Scientist: An arginine on one strand of the target offers a positive charge amid aromatic and aliphatic side chains. The target is a secretion system C-terminal sorting domain-containing protein from Cytophagales, and the binder is a nanobody, numbered sequentially.

Target: MYNKLIILTFALFLSMTAMAQEVNTNVVSAETSFYNSSVDLNKNRIEIYPNPAVEYVVVQINNSTLENAEFELHSLIGNEIKIDAENLGNGRYKIPVKNYATGYYFVVVKDEATRFKKAFRFLKN

Starting binder: QVQLQESGGGLVQPGGSLTLSCAASGYTDSIIAIGWFRQAPGKENEGVAAIDVDDNIPTYADSVKGRFTISRDNAKDTVYLRMNSLKPEDTAIYYCASGTEKGGQYTFYDYWGQGTQVTVSS

How do they meet?

Colleague: All structures and binding effects here are computed, not measured. That arginine, R121, pairs with the binder's D52 and D54. CDR2 also covers target Y104, L76 and I77, while CDR3 lies against target F106 and K118 through F120.

Scientist: Is binding impaired by A50F+Y106R?

Colleague: Yes, severely, by prediction. In CDR2, A50 sits against target L76 and I77; in CDR3, Y106 rests on target F106 and makes a backbone hydrogen bond with A119. The variant has no reliable pose. Crowding at position 50 is plausible, but either replacement could be responsible.

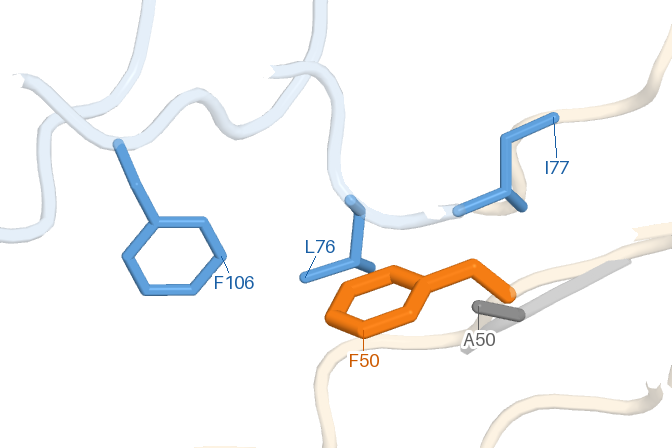
A50F on the earlier pose near target L76, I77 and F106, with old side chains gray, new ones orange and target residues blue. Dashes in these pictures mark polar contacts in a single prediction; the description keeps to bonds found in a majority of the models.

Scientist: I'm worried I57M+Y106N might wreck binding. Should I be?

Colleague: No, predicted binding improves, making this the incumbent, the design we build on. M57 keeps isoleucine's contacts with target Y104 and L123 and adds target G103, perhaps through its longer, flexible chain. N106 gives up tyrosine's contacts and only grazes target K118 and A119 as the pose shifts. Neither replacement can be credited alone.

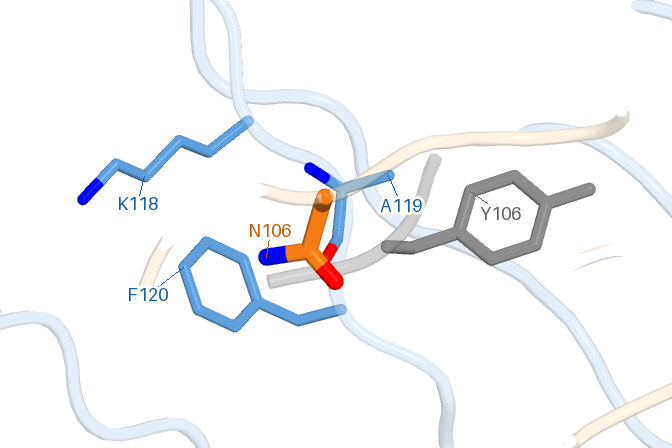
Y106N beside target K118, A119 and F120, with the old binder overlaid on the new pose.

Scientist: Does Y109L represent an improvement?

Colleague: No, a predicted regression. Y109 in CDR3 hydrogen-bonds to the backbone of target L76, whereas leucine has no polar group and makes no lasting contact. The binder shifts and its N106 gains contacts with target F120 and R121, apparently too little compensation.

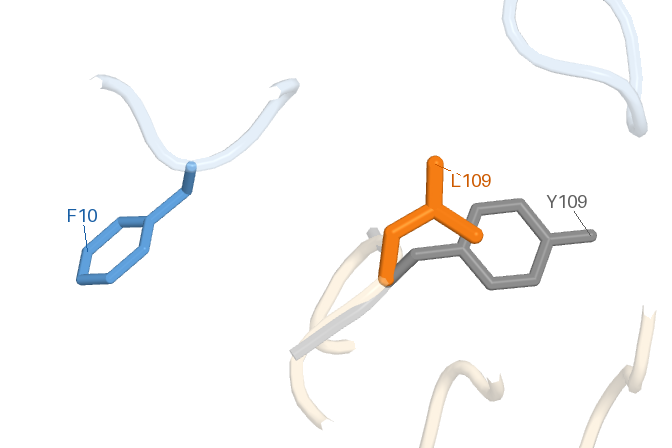
Y109L with target F10, the old binder overlaid on the new pose.

Scientist: Would G103D+D110P bind weaker than the incumbent, or stronger?

Colleague: Much stronger, the prediction says, and both are carried forward. Neither CDR3 position held the target steadily before. Now D103 forms a salt bridge with target K118, and in the shifted pose the binder's E101 lies on target F120 and hydrogen-bonds to the R121 backbone. P110 makes no steady contact but might stiffen the loop, so the gain belongs to the pair.

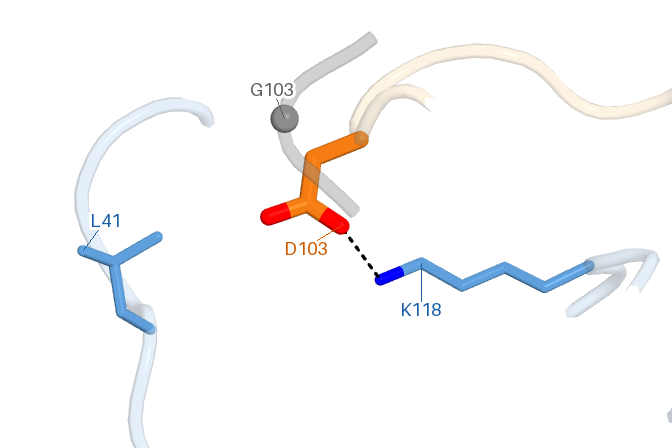
G103D with target L41 and K118.

Scientist: Would you expect T59S+Y109H to help the binder engage?

Colleague: No, it should hinder engagement badly. T59 in CDR2 touches target I77, and serine lacks its methyl group; histidine may be too short for tyrosine's bond to target L76. With no dependable pose, both explanations remain guesses.

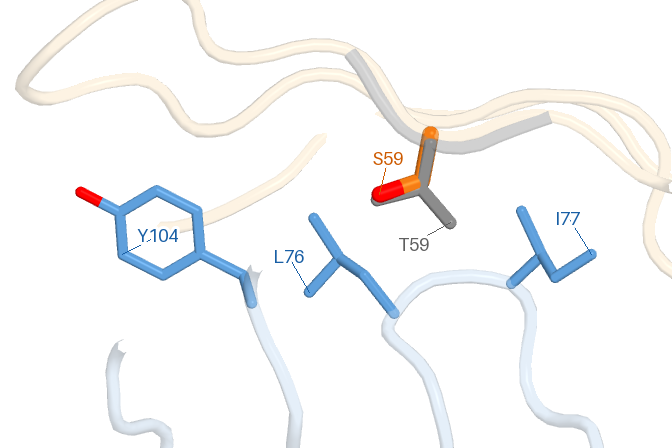
T59S on the earlier pose near target L76, I77 and Y104.

Scientist: Is binding impaired by M57P+F108Y?

Colleague: Yes, heavily, in the prediction. Proline loses methionine's hold on target Y104 and L123. F108 in CDR3 nestles among target L76, F106, A119 and R121; tyrosine gains a hydrogen bond to target H74 but leaves L76 and R121, and the binder docks differently. A new hydrogen bond need not outweigh lost packing.

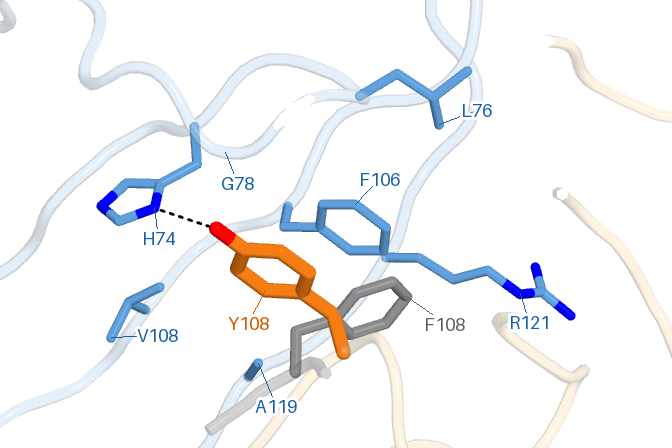
F108Y among target H74, L76, F106, A119 and R121.

Scientist: Should I worry that D52E+D55F might wreck binding?

Colleague: Yes, binding is predicted to worsen sharply. E52 still touches target Y104 but loses aspartate's salt bridge with R121, despite having the same charge. F55 cannot make D55's hydrogen bond to Y104 and merely brushes it. The binder's I32 and E101 lose their bonds to R121 too. Side-chain length seems to matter here along with charge.

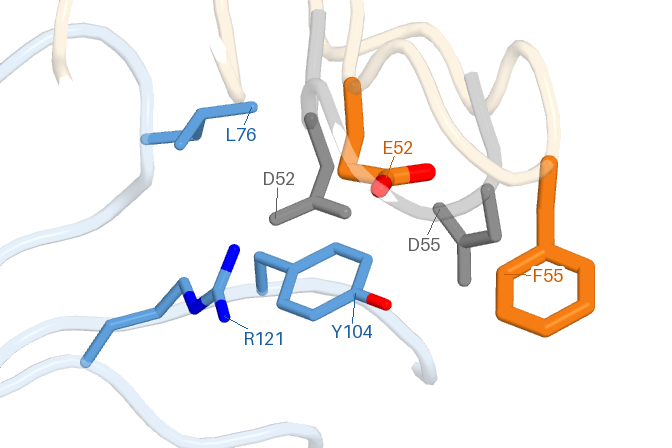
D52E+D55F with target L76, Y104 and R121.

Scientist: Is D54M+D55G an improvement in binding?

Colleague: No, the predicted regression is large. Methionine removes D54's salt bridge with target R121, and glycine removes D55's hydrogen bond to target Y104. The pose shifts, and the binder's I32 and A33 lose contacts as well. These CDR2 aspartates probably help position the neighbouring CDR1.

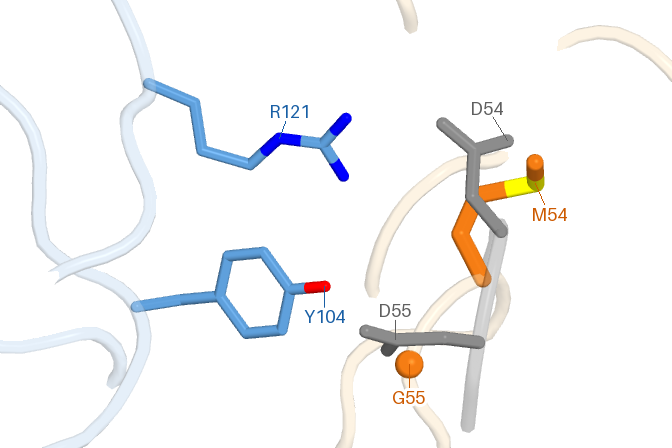
D54M+D55G with target Y104 and R121.

Scientist: Would I32M+A33D bind weaker or stronger?

Colleague: Far weaker, by prediction. In CDR1, I32 lies against target R121 and bonds to it through the backbone, while A33 touches target L76. No credible pose emerges. Burying an aspartate against leucine could be costly, though methionine may contribute.

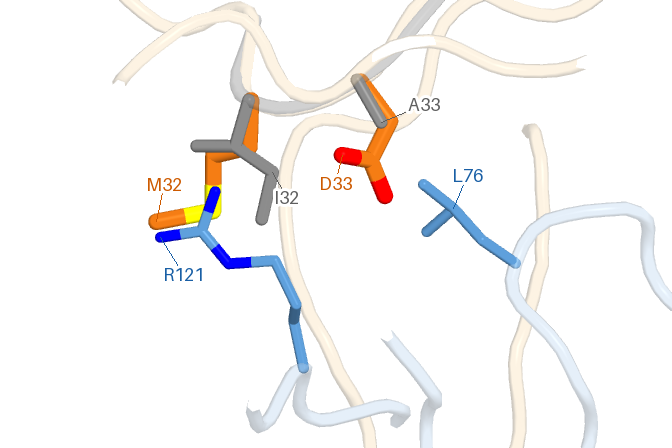
I32M+A33D on the earlier pose near target L76 and R121.

Scientist: Would you expect A50Y to help?

Colleague: No, it is expected to hinder engagement greatly. Alanine fits against target L76 and I77, and tyrosine alone is enough to leave no reliable pose. Together with the earlier phenylalanine design, this suggests there is no room for a ring.

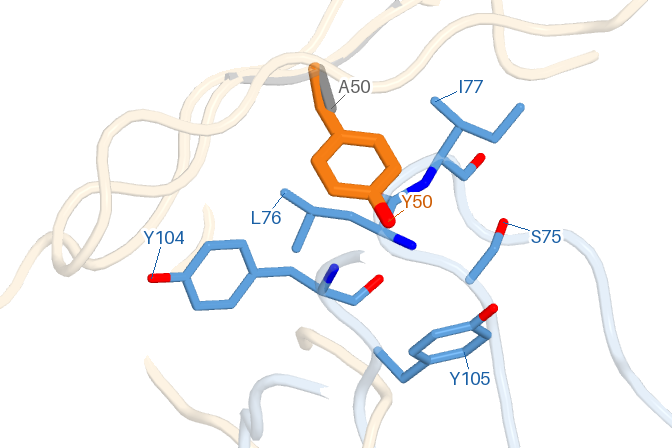
A50Y on the earlier pose near target L76, I77 and Y104.

Scientist: Is binding impaired by Q105E?

Colleague: Not at all; predicted binding is enhanced, and E105 joins the incumbent. Both side chains only skim target K117 and K118, so direct contact doesn't explain it. The pose shifts, however: the binder's E101 and K102 gain backbone hydrogen bonds to K118, and its D103 settles against target V39. Attraction toward the lysines may help seat CDR3.

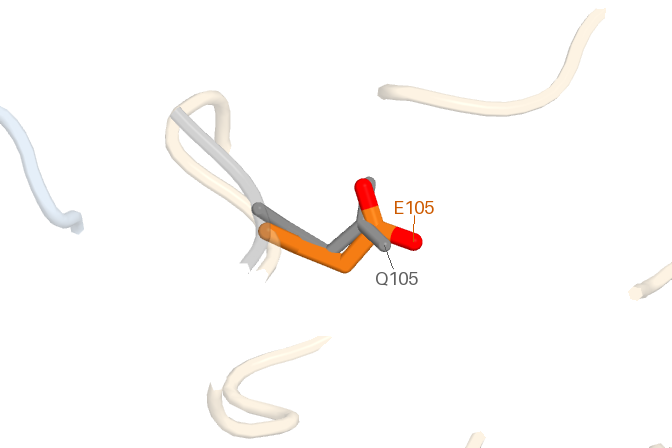
Q105E, with the old binder overlaid on the new pose and no target residue near enough to draw.

Scientist: I'm worried about D103T+Y109F. Should I be?

Colleague: Yes, modelled binding falls steeply. Threonine loses D103's contact with target V39. Phenylalanine, lacking tyrosine's hydroxyl, loses the bond to target L76 and hardly reaches it. The binder's E101 also comes away from target K118, F120 and R121, suggesting that CDR3 is unseated.

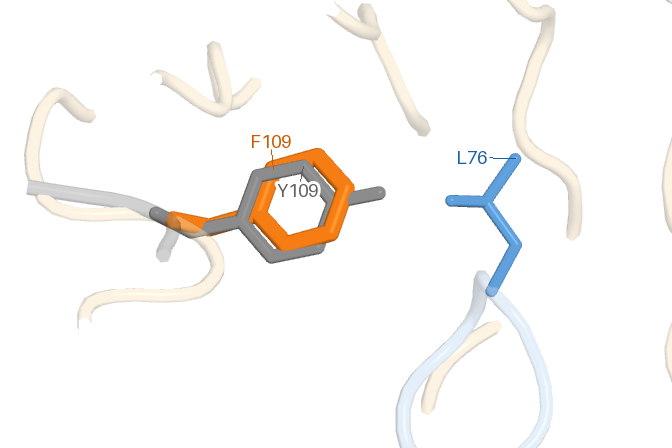
Y109F beside target L76, with the old binder overlaid on the new pose.

Scientist: Does I32T+E101D improve binding?

Colleague: No, it is a major predicted regression. The binder's T32 keeps the backbone bond to target R121 but loses isoleucine's packing. D101 retains contact with target F120 and R121, yet its backbone bond to K118 disappears, as does that of binder K102. Even similar-looking side chains can apparently pull the loop out of register.

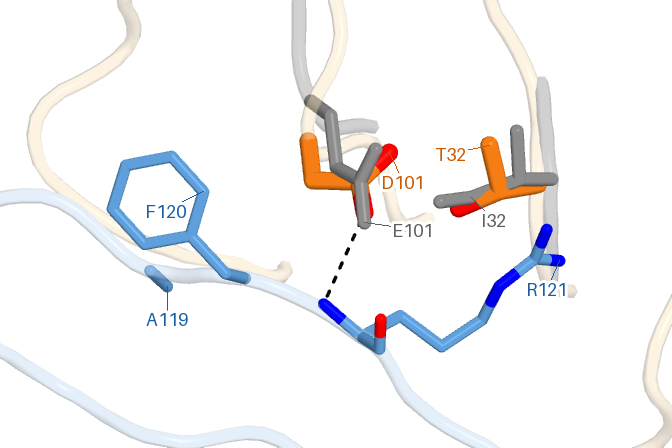
I32T+E101D near target A119, F120 and R121, with the old binder overlaid on the new pose.

Scientist: Would E101I+N106K be weaker than the incumbent, or stronger?

Colleague: Much weaker, as computed. Isoleucine trades glutamate's contacts along the strand for packing on target A119. In the incumbent, N106 hydrogen-bonds to the backbone of target T32 and Y35 and rests against Y35 and K117; lysine keeps none of this, and K117 may repel it. The binder's F37 and A50 also slip off target I77.

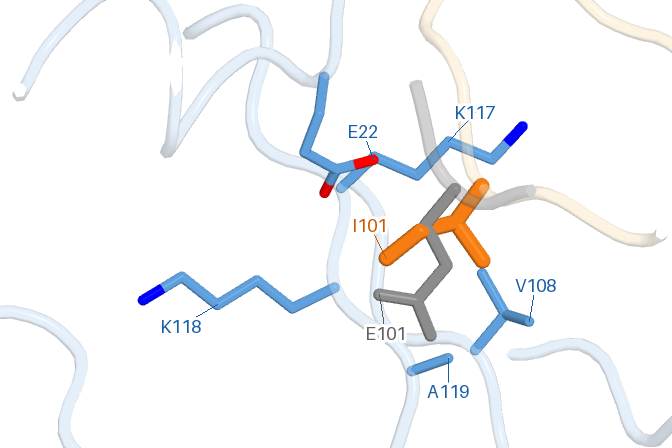
E101I near target K117, K118 and A119, with the old binder overlaid on the new pose.

Scientist: Should G104N+Y109F help engagement?

Colleague: No, it should hinder it considerably. The binder's G104 skims target S37 and V39, whereas asparagine skims target K117 and may restrict the loop's turn. F109 again lacks the bond to target L76. Binder F108 gains packing, but E101 and K102 lose their bonds to target K118.

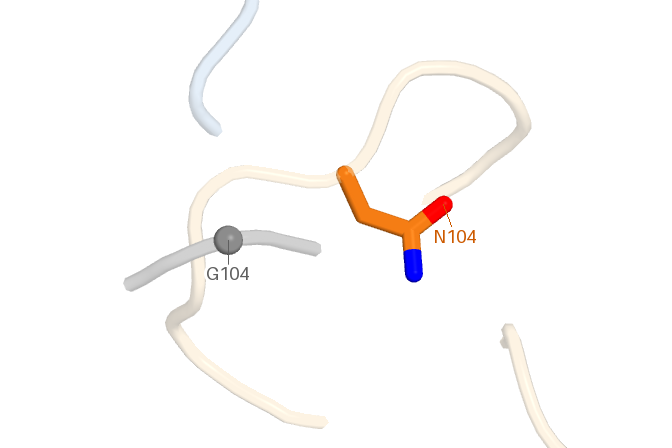
G104N, with the old binder overlaid on the new pose and no target residue near enough to draw.

Scientist: Is binding impaired by K102W+Y109T?

Colleague: Yes, drastically, the prediction says. K102 bonds to target K118 through its backbone, which a bulky tryptophan might displace, and threonine probably cannot span tyrosine's distance to target L76. Without a trustworthy pose, the contacts can't settle which matters.

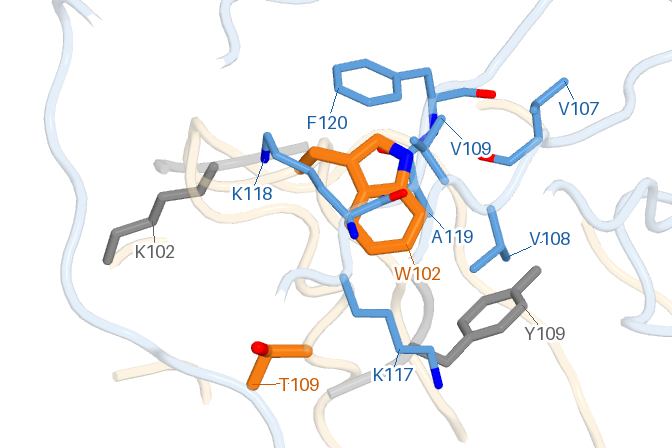
K102W+Y109T on the earlier pose near target V108, K118 and F120.

Scientist: Could F108I+Y109F wreck binding?

Colleague: Yes, a large loss is predicted. I108 touches target H74 and F106 but gives up the ring's contacts with L76, A119 and R121. F109 lies against target L76 without the hydrogen bond, and binder E101 again leaves the strand. Nonpolar contact seems a poor substitute for that bond, although Y109F never appears alone.

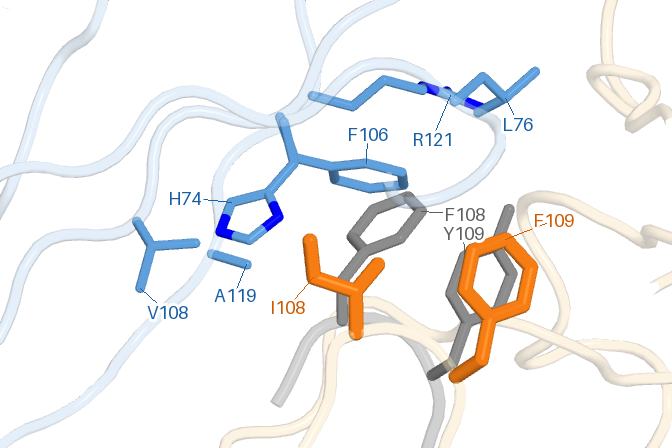
F108I+Y109F among target H74, L76, F106, A119 and R121.

Scientist: Which design is best overall?

Colleague: The one carrying I57M+G103D+Q105E+Y106N+D110P. It is predicted to bind far better than the start, with a confidently modelled interface.

Final binder: QVQLQESGGGLVQPGGSLTLSCAASGYTDSIIAIGWFRQAPGKENEGVAAIDVDDNMPTYADSVKGRFTISRDNAKDTVYLRMNSLKPEDTAIYYCASGTEKDGENTFYPYWGQGTQVTVSS

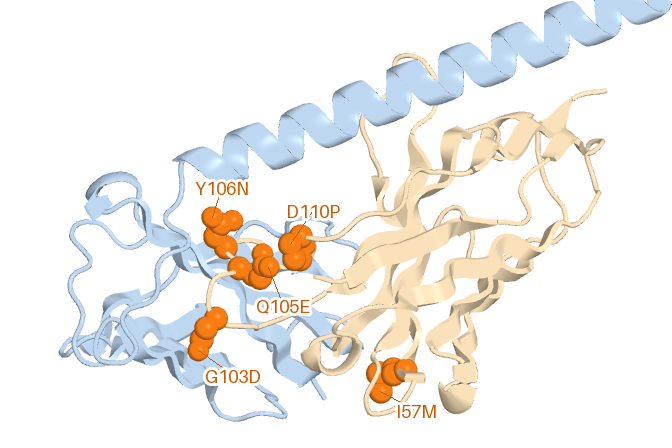
The final complex, with the target pale blue, the binder pale orange and side chains that differ from the start as orange spheres.

Scientist: So what does this target want?

Colleague: The predictions favor short acidic side chains at binder positions 52, 54 and 55, facing target R121 and Y104, with methionine at 57 and isoleucine at 32 packing nearby. Target L76 and I77 suit alanines at binder 33 and 50, flanked by F37 and T59, and a tyrosine at 109 that reaches the L76 backbone. Binder F108 fills the nonpolar patch around target F106.

They also favor an acidic CDR3, with E101, D103 and E105, whose backbone bonds to target K118 while binder N106 holds target T32 and Y35. Avoid rings at binder 50, replacing the tyrosine at 109, and disturbing the CDR2 aspartates or E101. Most of these preferences come from paired replacements; only those at 50, 105 and 109 rest on single ones.